# Swapping side chains in an antibody against phage baseplate assembly protein V

The target is phage baseplate assembly protein V from Pseudomonadota: MSAAPFFGKYRGTVVNNIDPLQIGRIQAMVPDVAGLIPSSWAMPCVPVAGINMGVFTVPPIGAGVWMEFERGDPDYPIWVGGYWGSAAETPLLAHAVPPGL

The starting antibody Fv (heavy chain H:, light chain L:, each numbered sequentially; target residues go unprefixed): VH: EVKLVESGGGLVKPGGSLKLSCAASGFDLSYSATSWVRQTPEKRLEWVATILPGPDKAYSLDSVKGRFTFFRDNARNTLYLQMSSLRSEDTAMYFCSRQDFVTFDDYWGQGTLVTVSS VL: DVLMTQTPLSLPVGLGDQASISCRSSQSLVYYNGINYLEWYLQKPGQSPKLLIYKASNRASGVPDRFSGSGSGTDFTLKISRVEAEDLGVYYCFQTLHTPATFGGGTKLEIK

Predicted starting complex, target first:
Amino acid sequence: MSAAPFFGKYRGTVVNNIDPLQIGRIQAMVPDVAGLIPSSWAMPCVPVAGINMGVFTVPPIGAGVWMEFERGDPDYPIWVGGYWGSAAETPLLAHAVPPGL
Amino acid sequence: EVKLVESGGGLVKPGGSLKLSCAASGFDLSYSATSWVRQTPEKRLEWVATILPGPDKAYSLDSVKGRFTFFRDNARNTLYLQMSSLRSEDTAMYFCSRQDFVTFDDYWGQGTLVTVSS
Amino acid sequence: DVLMTQTPLSLPVGLGDQASISCRSSQSLVYYNGINYLEWYLQKPGQSPKLLIYKASNRASGVPDRFSGSGSGTDFTLKISRVEAEDLGVYYCFQTLHTPATFGGGTKLEIK
């Protein structure tokens, strides 16, 4: 049973971040891929990982994430980064304006 | 105990506006997906929208885009549906419902009636 | 949009009889994992809808085993092996795989 491949990045919303395997996986809603059903557990794509070494971060429920799929297979999702949906979601310091000229 | 209570329905003329509320208790709206479903006088059910956790992310019928706006107030644990430019086909009983992604347990409010009539 | 067609529109049955309700979708409801994302709901008179069956064949919590769902792809069936008076109401099929999510037109179960 062959599925159409999903190459590139898709927007997702985190709906579960309590990975029972504790390796930074999340589940996301990805409507362009699977309507209103949650994804399979998505592996993190982190900047670096090794035995007892790397970056371990877990996005909160409701966060925007970029989703990719291993070889385009929607049963093997990867979350590859985050996004903000509006300026209000961004860190406050990112909008600081230096005093006068 | 999970509970959903809708309110704010009423009689309104075409082109009018209404604001519906869905007050939730027994669970936290900020971690849940919640849907609006409406039932017409002919007893047909129509999914209207699903509101995901996070900043006001909603997926809705094309026919209501631009007319219906969805808000969540996490402090009051309440979901709002702001309706504008109402049409006679929007006449329905409006339910909010929640489904658990893992257990598939579902919860529905009792509904609030919206009537759009001249 | 995915059209969900239910038959029959009305189903009169005697208590203790078997009832069978059909739902046909205009597109396949099989996801790439092999799962059919088709739900069945019952709305009893004066009540809100309530989930009976999810993923085509799984009974929701508290649903008696006389309810069974079957089918795949575009053709689905809900069976009630021995109808009881509490089973009266309108049955709806519902799909969530394709946006917008869509309901069937409903089947009214009546005790004759």

Every structure and outcome here comes from computer prediction of the complex and its interface, not from measurement.

## 1. L:Y31D

L:Y31D is predicted to be severely damaging. The original tyrosine in CDR-L1 rests against A34, while the aspartate mutant cannot be placed reliably on the target. Trading a broad ring for a short, charged group probably suits this nonpolar spot poorly.

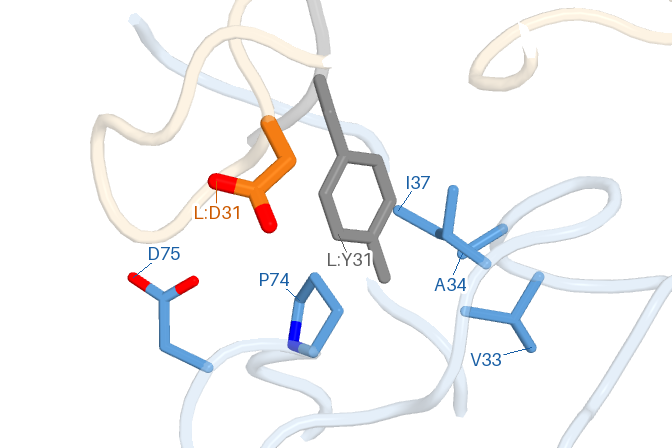
L:Y31D near V33, A34 and I37, with the old side chain gray, the new one orange and target residues blue. Each close-up shows one of several predicted models, with close polar atoms joined by dashes; some don't hold up in repeat predictions, and the text doesn't count them.

## 2. L:A101G

L:A101G is predicted to be tolerated, with no gain. This CDR-L3 alanine only grazes L36, and glycine makes no lasting contact, so the methyl group seems to contribute little. The working design, the best so far, keeps alanine.

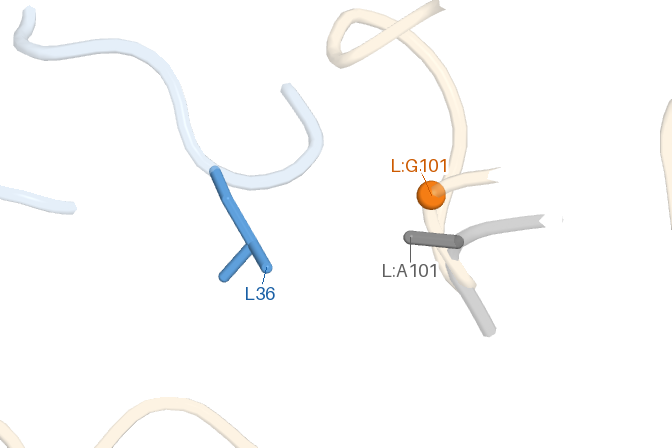
L:A101G beside L36.

## 3. H:F101A

With H:F101A, predicted binding is weaker. The CDR-H3 phenylalanine covers a hydrophobic patch formed by V15, M29 and P38. Alanine is presumably too small to do the same, and the model loses confidence in how the antibody sits.

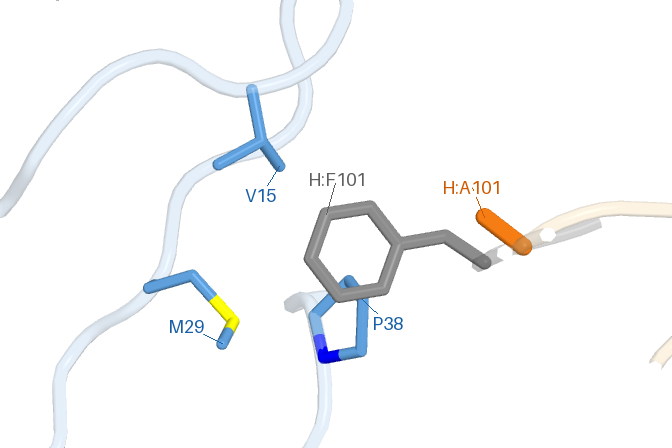
H:F101A with V15, M29 and P38.

## 4. H:L52I + L:Y37F

H:L52I + L:Y37F is expected to hurt. In the working design, the CDR-H2 leucine lies against T13 and M29, and the CDR-L1 tyrosine meets I37. One swap moves a methyl branch and the other removes a hydroxyl. The mutant has no dependable binding orientation, and either change could be responsible.

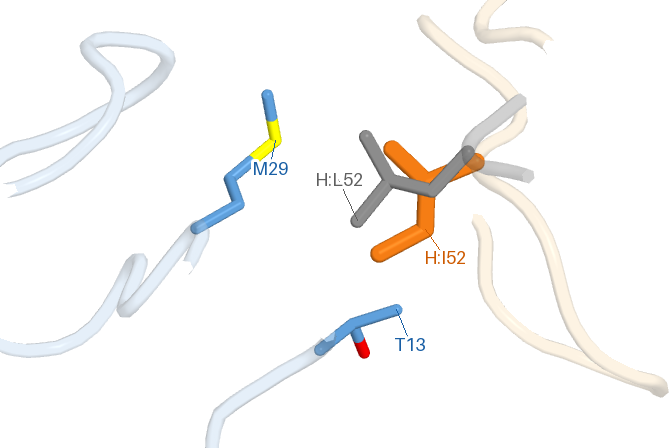
H:L52I next to T13 and M29.

## 5. H:L52I + L:Y32S

H:L52I + L:Y32S is predicted to impair binding. Isoleucine still reaches T13 and M29. In CDR-L1, serine gives up the tyrosine's contacts with A3, F6 and P74 and hydrogen-bonds to D75 instead. Both losing pairs share H:L52I, which makes it a suspect without isolating it.

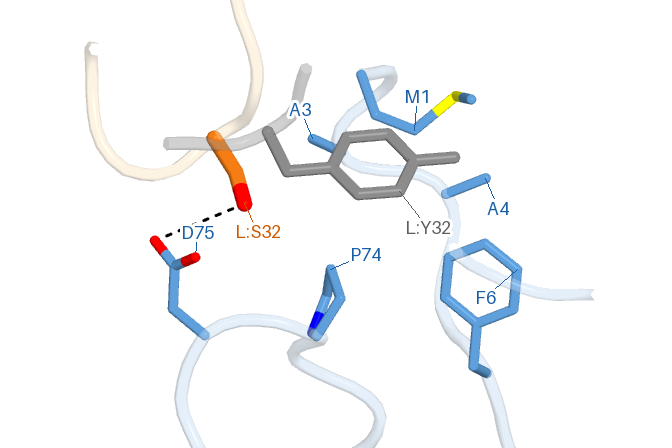
L:Y32S among A3, F6, P74 and D75.

## 6. H:F101N + L:Y31N

By the model, H:F101N + L:Y31N is far less likely to bind, and its placement is uncertain. Small polar amides replace the rings that touched V15, M29 and P38 on one side and A34 on the other. Both positions have already proved sensitive, so both may contribute.

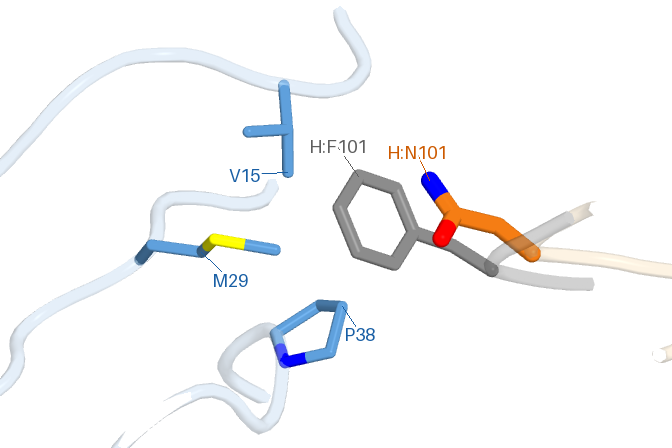
H:F101N with V15, M29 and P38.

## 7. H:P53V + H:F101L

Predicted binding is much weaker for H:P53V + H:F101L. The proline touches I61 and may stiffen CDR-H2, while leucine keeps the greasy character of H:F101 without its flat ring. No trustworthy arrangement emerges, and the loss cannot be divided between the swaps.

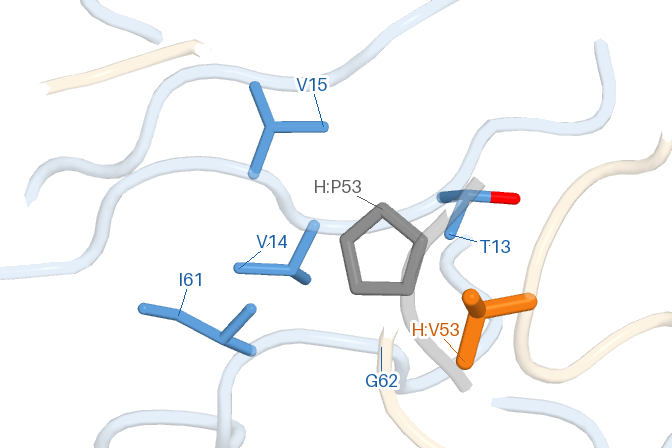
H:P53V near T13, I61 and G62.

## 8. L:G34I

L:G34I leaves predicted binding about the same. Neither residue at this CDR-L1 position holds a contact with the target. Nearby L:Y32 picks up D73 and D75, to no evident benefit, and the glycine stays.

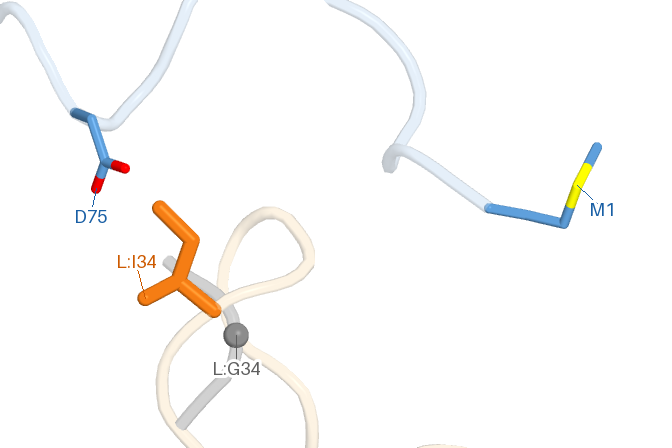
L:G34I with M1 and D75.

## 9. L:Y32S

On its own, L:Y32S is predicted to be tolerated, though it is not adopted. Serine loses A3 and F6 and only brushes D73, P74 and D75, while L:Y31 gains P74, perhaps compensating. This points to H:L52I, alone or in combination, as the problem in mutant 5.

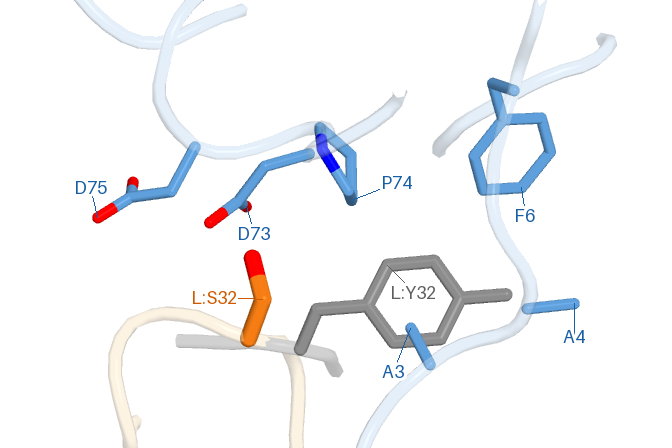
L:Y32S near D73, P74 and D75.

## 10. H:L52F + L:Y32L

H:L52F + L:Y32L is expected to hurt badly, and the model finds no convincing fit. A bulky ring may crowd the place where H:L52 met T13 and M29. However, the tyrosine that touched A3, F6 and P74 is also gone, so this pair alone cannot assign blame.

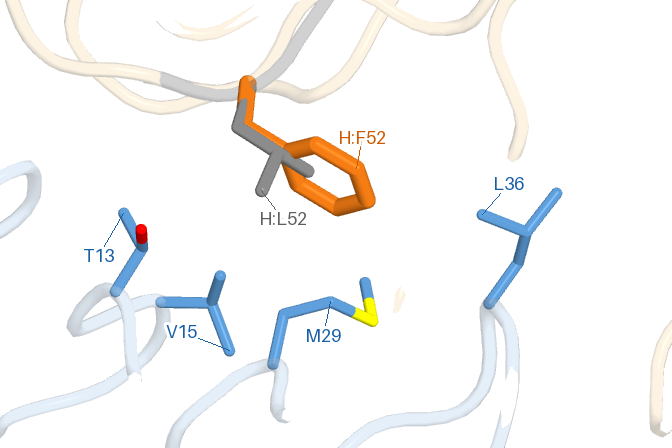
H:L52F laid onto the earlier design's pose, near T13, V15, M29 and L36.

## 11. L:Y32L

L:Y32L alone is predicted to be damaging. Leucine retains A3 and P74 but loses F6. Serine also lost F6 without penalty, so the contacts do not explain the difference. The drop is smaller than in mutant 10, suggesting that H:L52F added harm there.

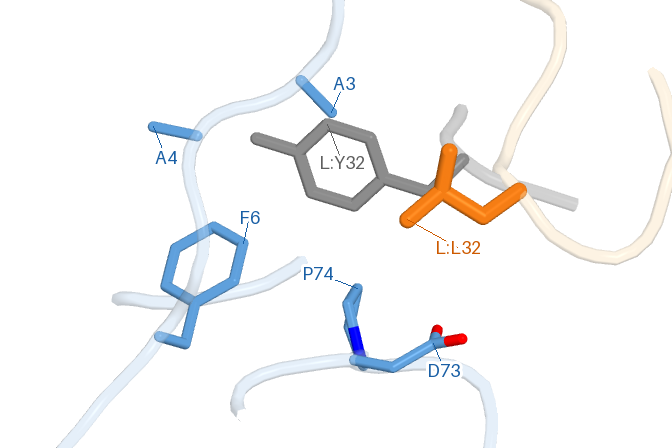
L:Y32L with A3, F6 and P74.

## 12. L:T96A

L:T96A is predicted to improve binding greatly and becomes the working design. This CDR-L3 position keeps its backbone-to-backbone hydrogen bond with L36, and alanine now nestles against that residue too. Elsewhere, H:K57 gains a hydrogen bond to T13.

A backbone bond needs no particular side chain. Removing threonine's hydroxyl and methyl plausibly lets the loop settle more snugly against the hydrophobic leucine.

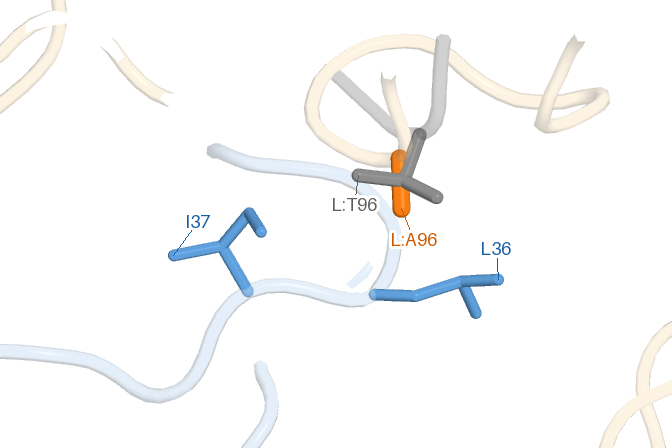
L:T96A beside L36 and I37.

## 13. H:P55R + L:T99L

H:P55R + L:T99L is predicted to be advantageous, and both swaps are carried forward. In CDR-H2, proline touched only E89. Arginine keeps that contact, leans on Y83 and hydrogen-bonds to T13 and Y83, displacing the bonds H:K57 made to them. H:P53 also gains T13 and G62.

In CDR-L3, leucine turns threonine's faint contact with G35 and L36 into firm packing. Both changes make chemical sense, but neither can claim the gain alone.

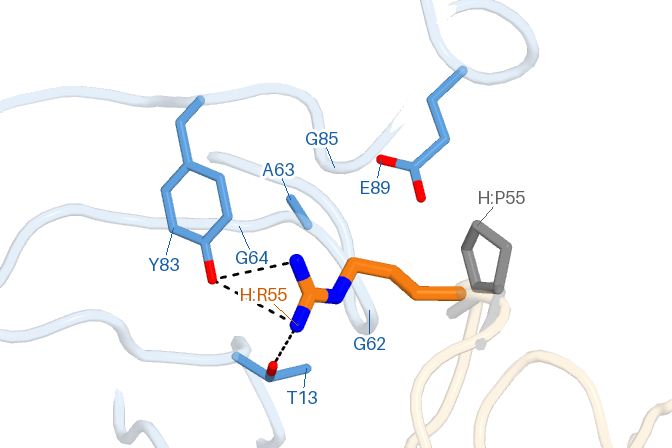
H:P55R among T13, Y83 and E89.

## 14. H:F101Y

H:F101Y makes little difference to predicted binding, so phenylalanine stays. Tyrosine holds M29 and P38 while losing V15. Set beside the alanine result, this suggests that a large ring matters here and that an added hydroxyl is acceptable.

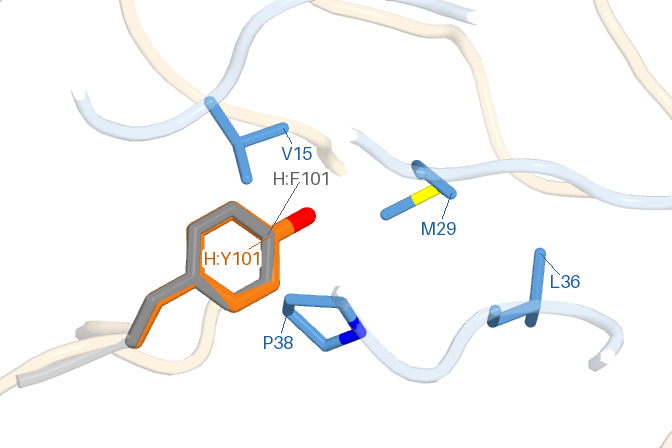
H:F101Y with V15, M29 and P38.

## 15. H:V102T

H:V102T is predicted to be neutral and is not kept. Valine and threonine have similar shapes, and each just skims N16. Polarity seems to matter little at this edge of CDR-H3.

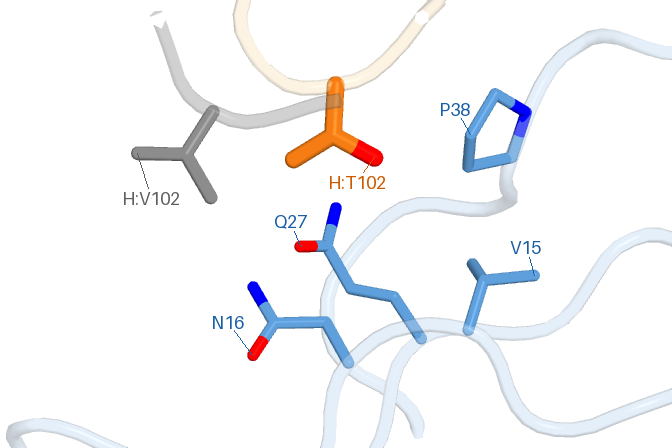
H:V102T near N16.

## 16. H:L52V

H:L52V is expected neither to help nor to hurt, and leucine remains. Valine still meets T13 and M29. Around it, contacts are traded: H:F101 gains L36 and I37, and H:V102 closes on N16, while H:P53 loses T13 and G62, and H:R55 loses its bond to Y83.

Valine branches near the backbone just as isoleucine does, so branching alone is unlikely to explain the earlier losses, although the working design has changed since then.

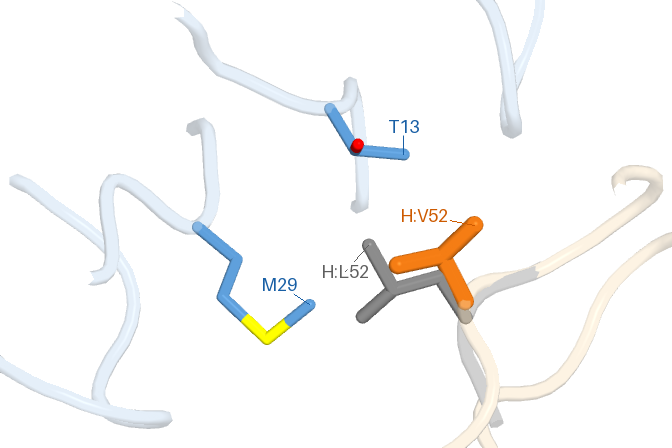
H:L52V next to T13 and M29.

## 17. L:N33Y

With L:N33Y, predicted binding is stronger, and the swap joins the working design. The backbone hydrogen bond from this CDR-L1 position to D75 survives, and the new ring lies against S40 and D75. Neighbouring L:Y32 shifts from D75 to P74. The benefit probably comes from covering more surface while preserving the existing bond.

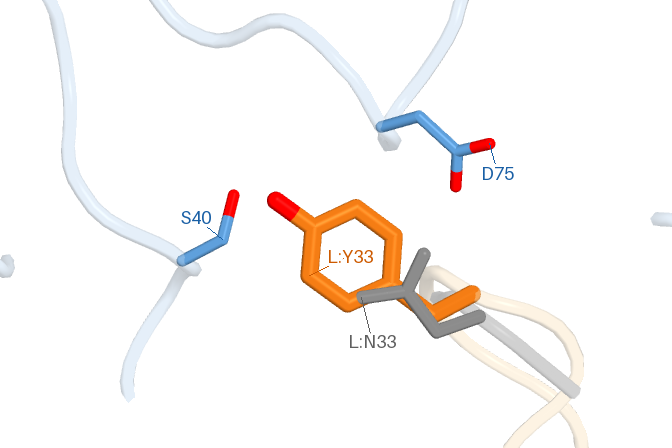
L:N33Y with S40 and D75.

## 18. H:R55L

H:R55L is predicted to be tolerated, without improving on arginine, which stays. Leucine gives up hydrogen bonds to T13 and the G62 backbone, keeps E89 and adds A88. H:K57 moves against T13, and L:Y32 loses P74. Arginine's charge and hydrogen bonds therefore look replaceable, and a side chain that reaches E89 may be enough.

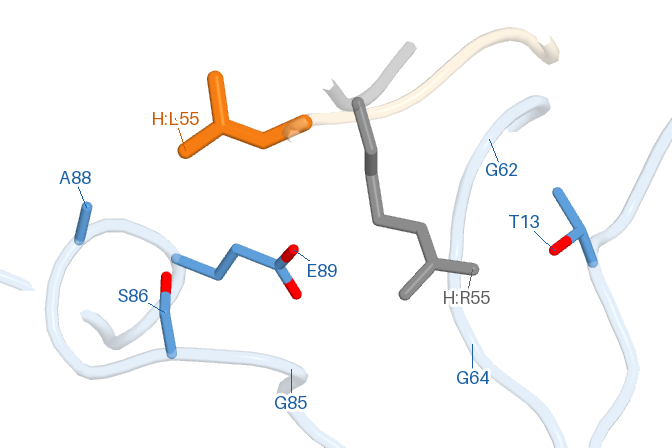
H:R55L among T13, G62, A88 and E89.

## The final design

The best design overall is mutant 17, which carries L:T96A + H:P55R + L:T99L + L:N33Y. Its predicted binding is much stronger than that of the starting antibody, and the model is confident about its interface.

Its sequence: VH: EVKLVESGGGLVKPGGSLKLSCAASGFDLSYSATSWVRQTPEKRLEWVATILPGRDKAYSLDSVKGRFTFFRDNARNTLYLQMSSLRSEDTAMYFCSRQDFVTFDDYWGQGTLVTVSS VL: DVLMTQTPLSLPVGLGDQASISCRSSQSLVYYYGINYLEWYLQKPGQSPKLLIYKASNRASGVPDRFSGSGSGTDFTLKISRVEAEDLGVYYCFQALHLPATFGGGTKLEIK

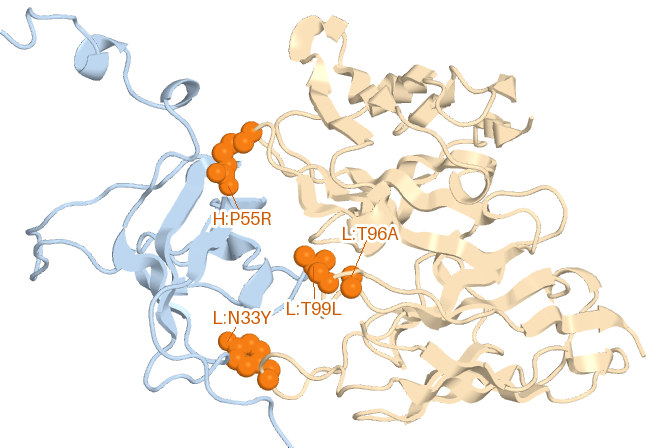
The final complex, with the target pale blue, the antibody pale orange and side chains that differ from the start as orange spheres.

## What this target wants

The predictions favor a close, largely hydrophobic fit around the target loop from A34 to I37. CDR-L3 grips it with backbone hydrogen bonds from L:A96 to L36 and from L:L97 to G35, and a small alanine at L:96 gives the largest predicted gain. L:L99, H:W47 and H:T50 also surround L36, while L:Y37 meets I37.

Aromatic rings are favored on either side. Phenylalanine or tyrosine at H:101 covers M29 and P38. L:Y31 ends up touching V33, A34, I37, S39 and P74, and L:Y33 extends the interface over S40 and D75. In CDR-H2, the model accepts leucine or valine at H:52 against T13, and arginine or leucine at H:55 against E89. L:34, L:101 and H:102 are indifferent to the swaps tried.

The predictions argue against aspartate at L:31, alanine at H:101 and leucine at L:32, even though serine is tolerated at that last position. Isoleucine or phenylalanine at H:52, asparagine at L:31 or H:101, leucine at H:101, H:P53V and L:Y37F also warrant caution, though each appears only in a losing pair.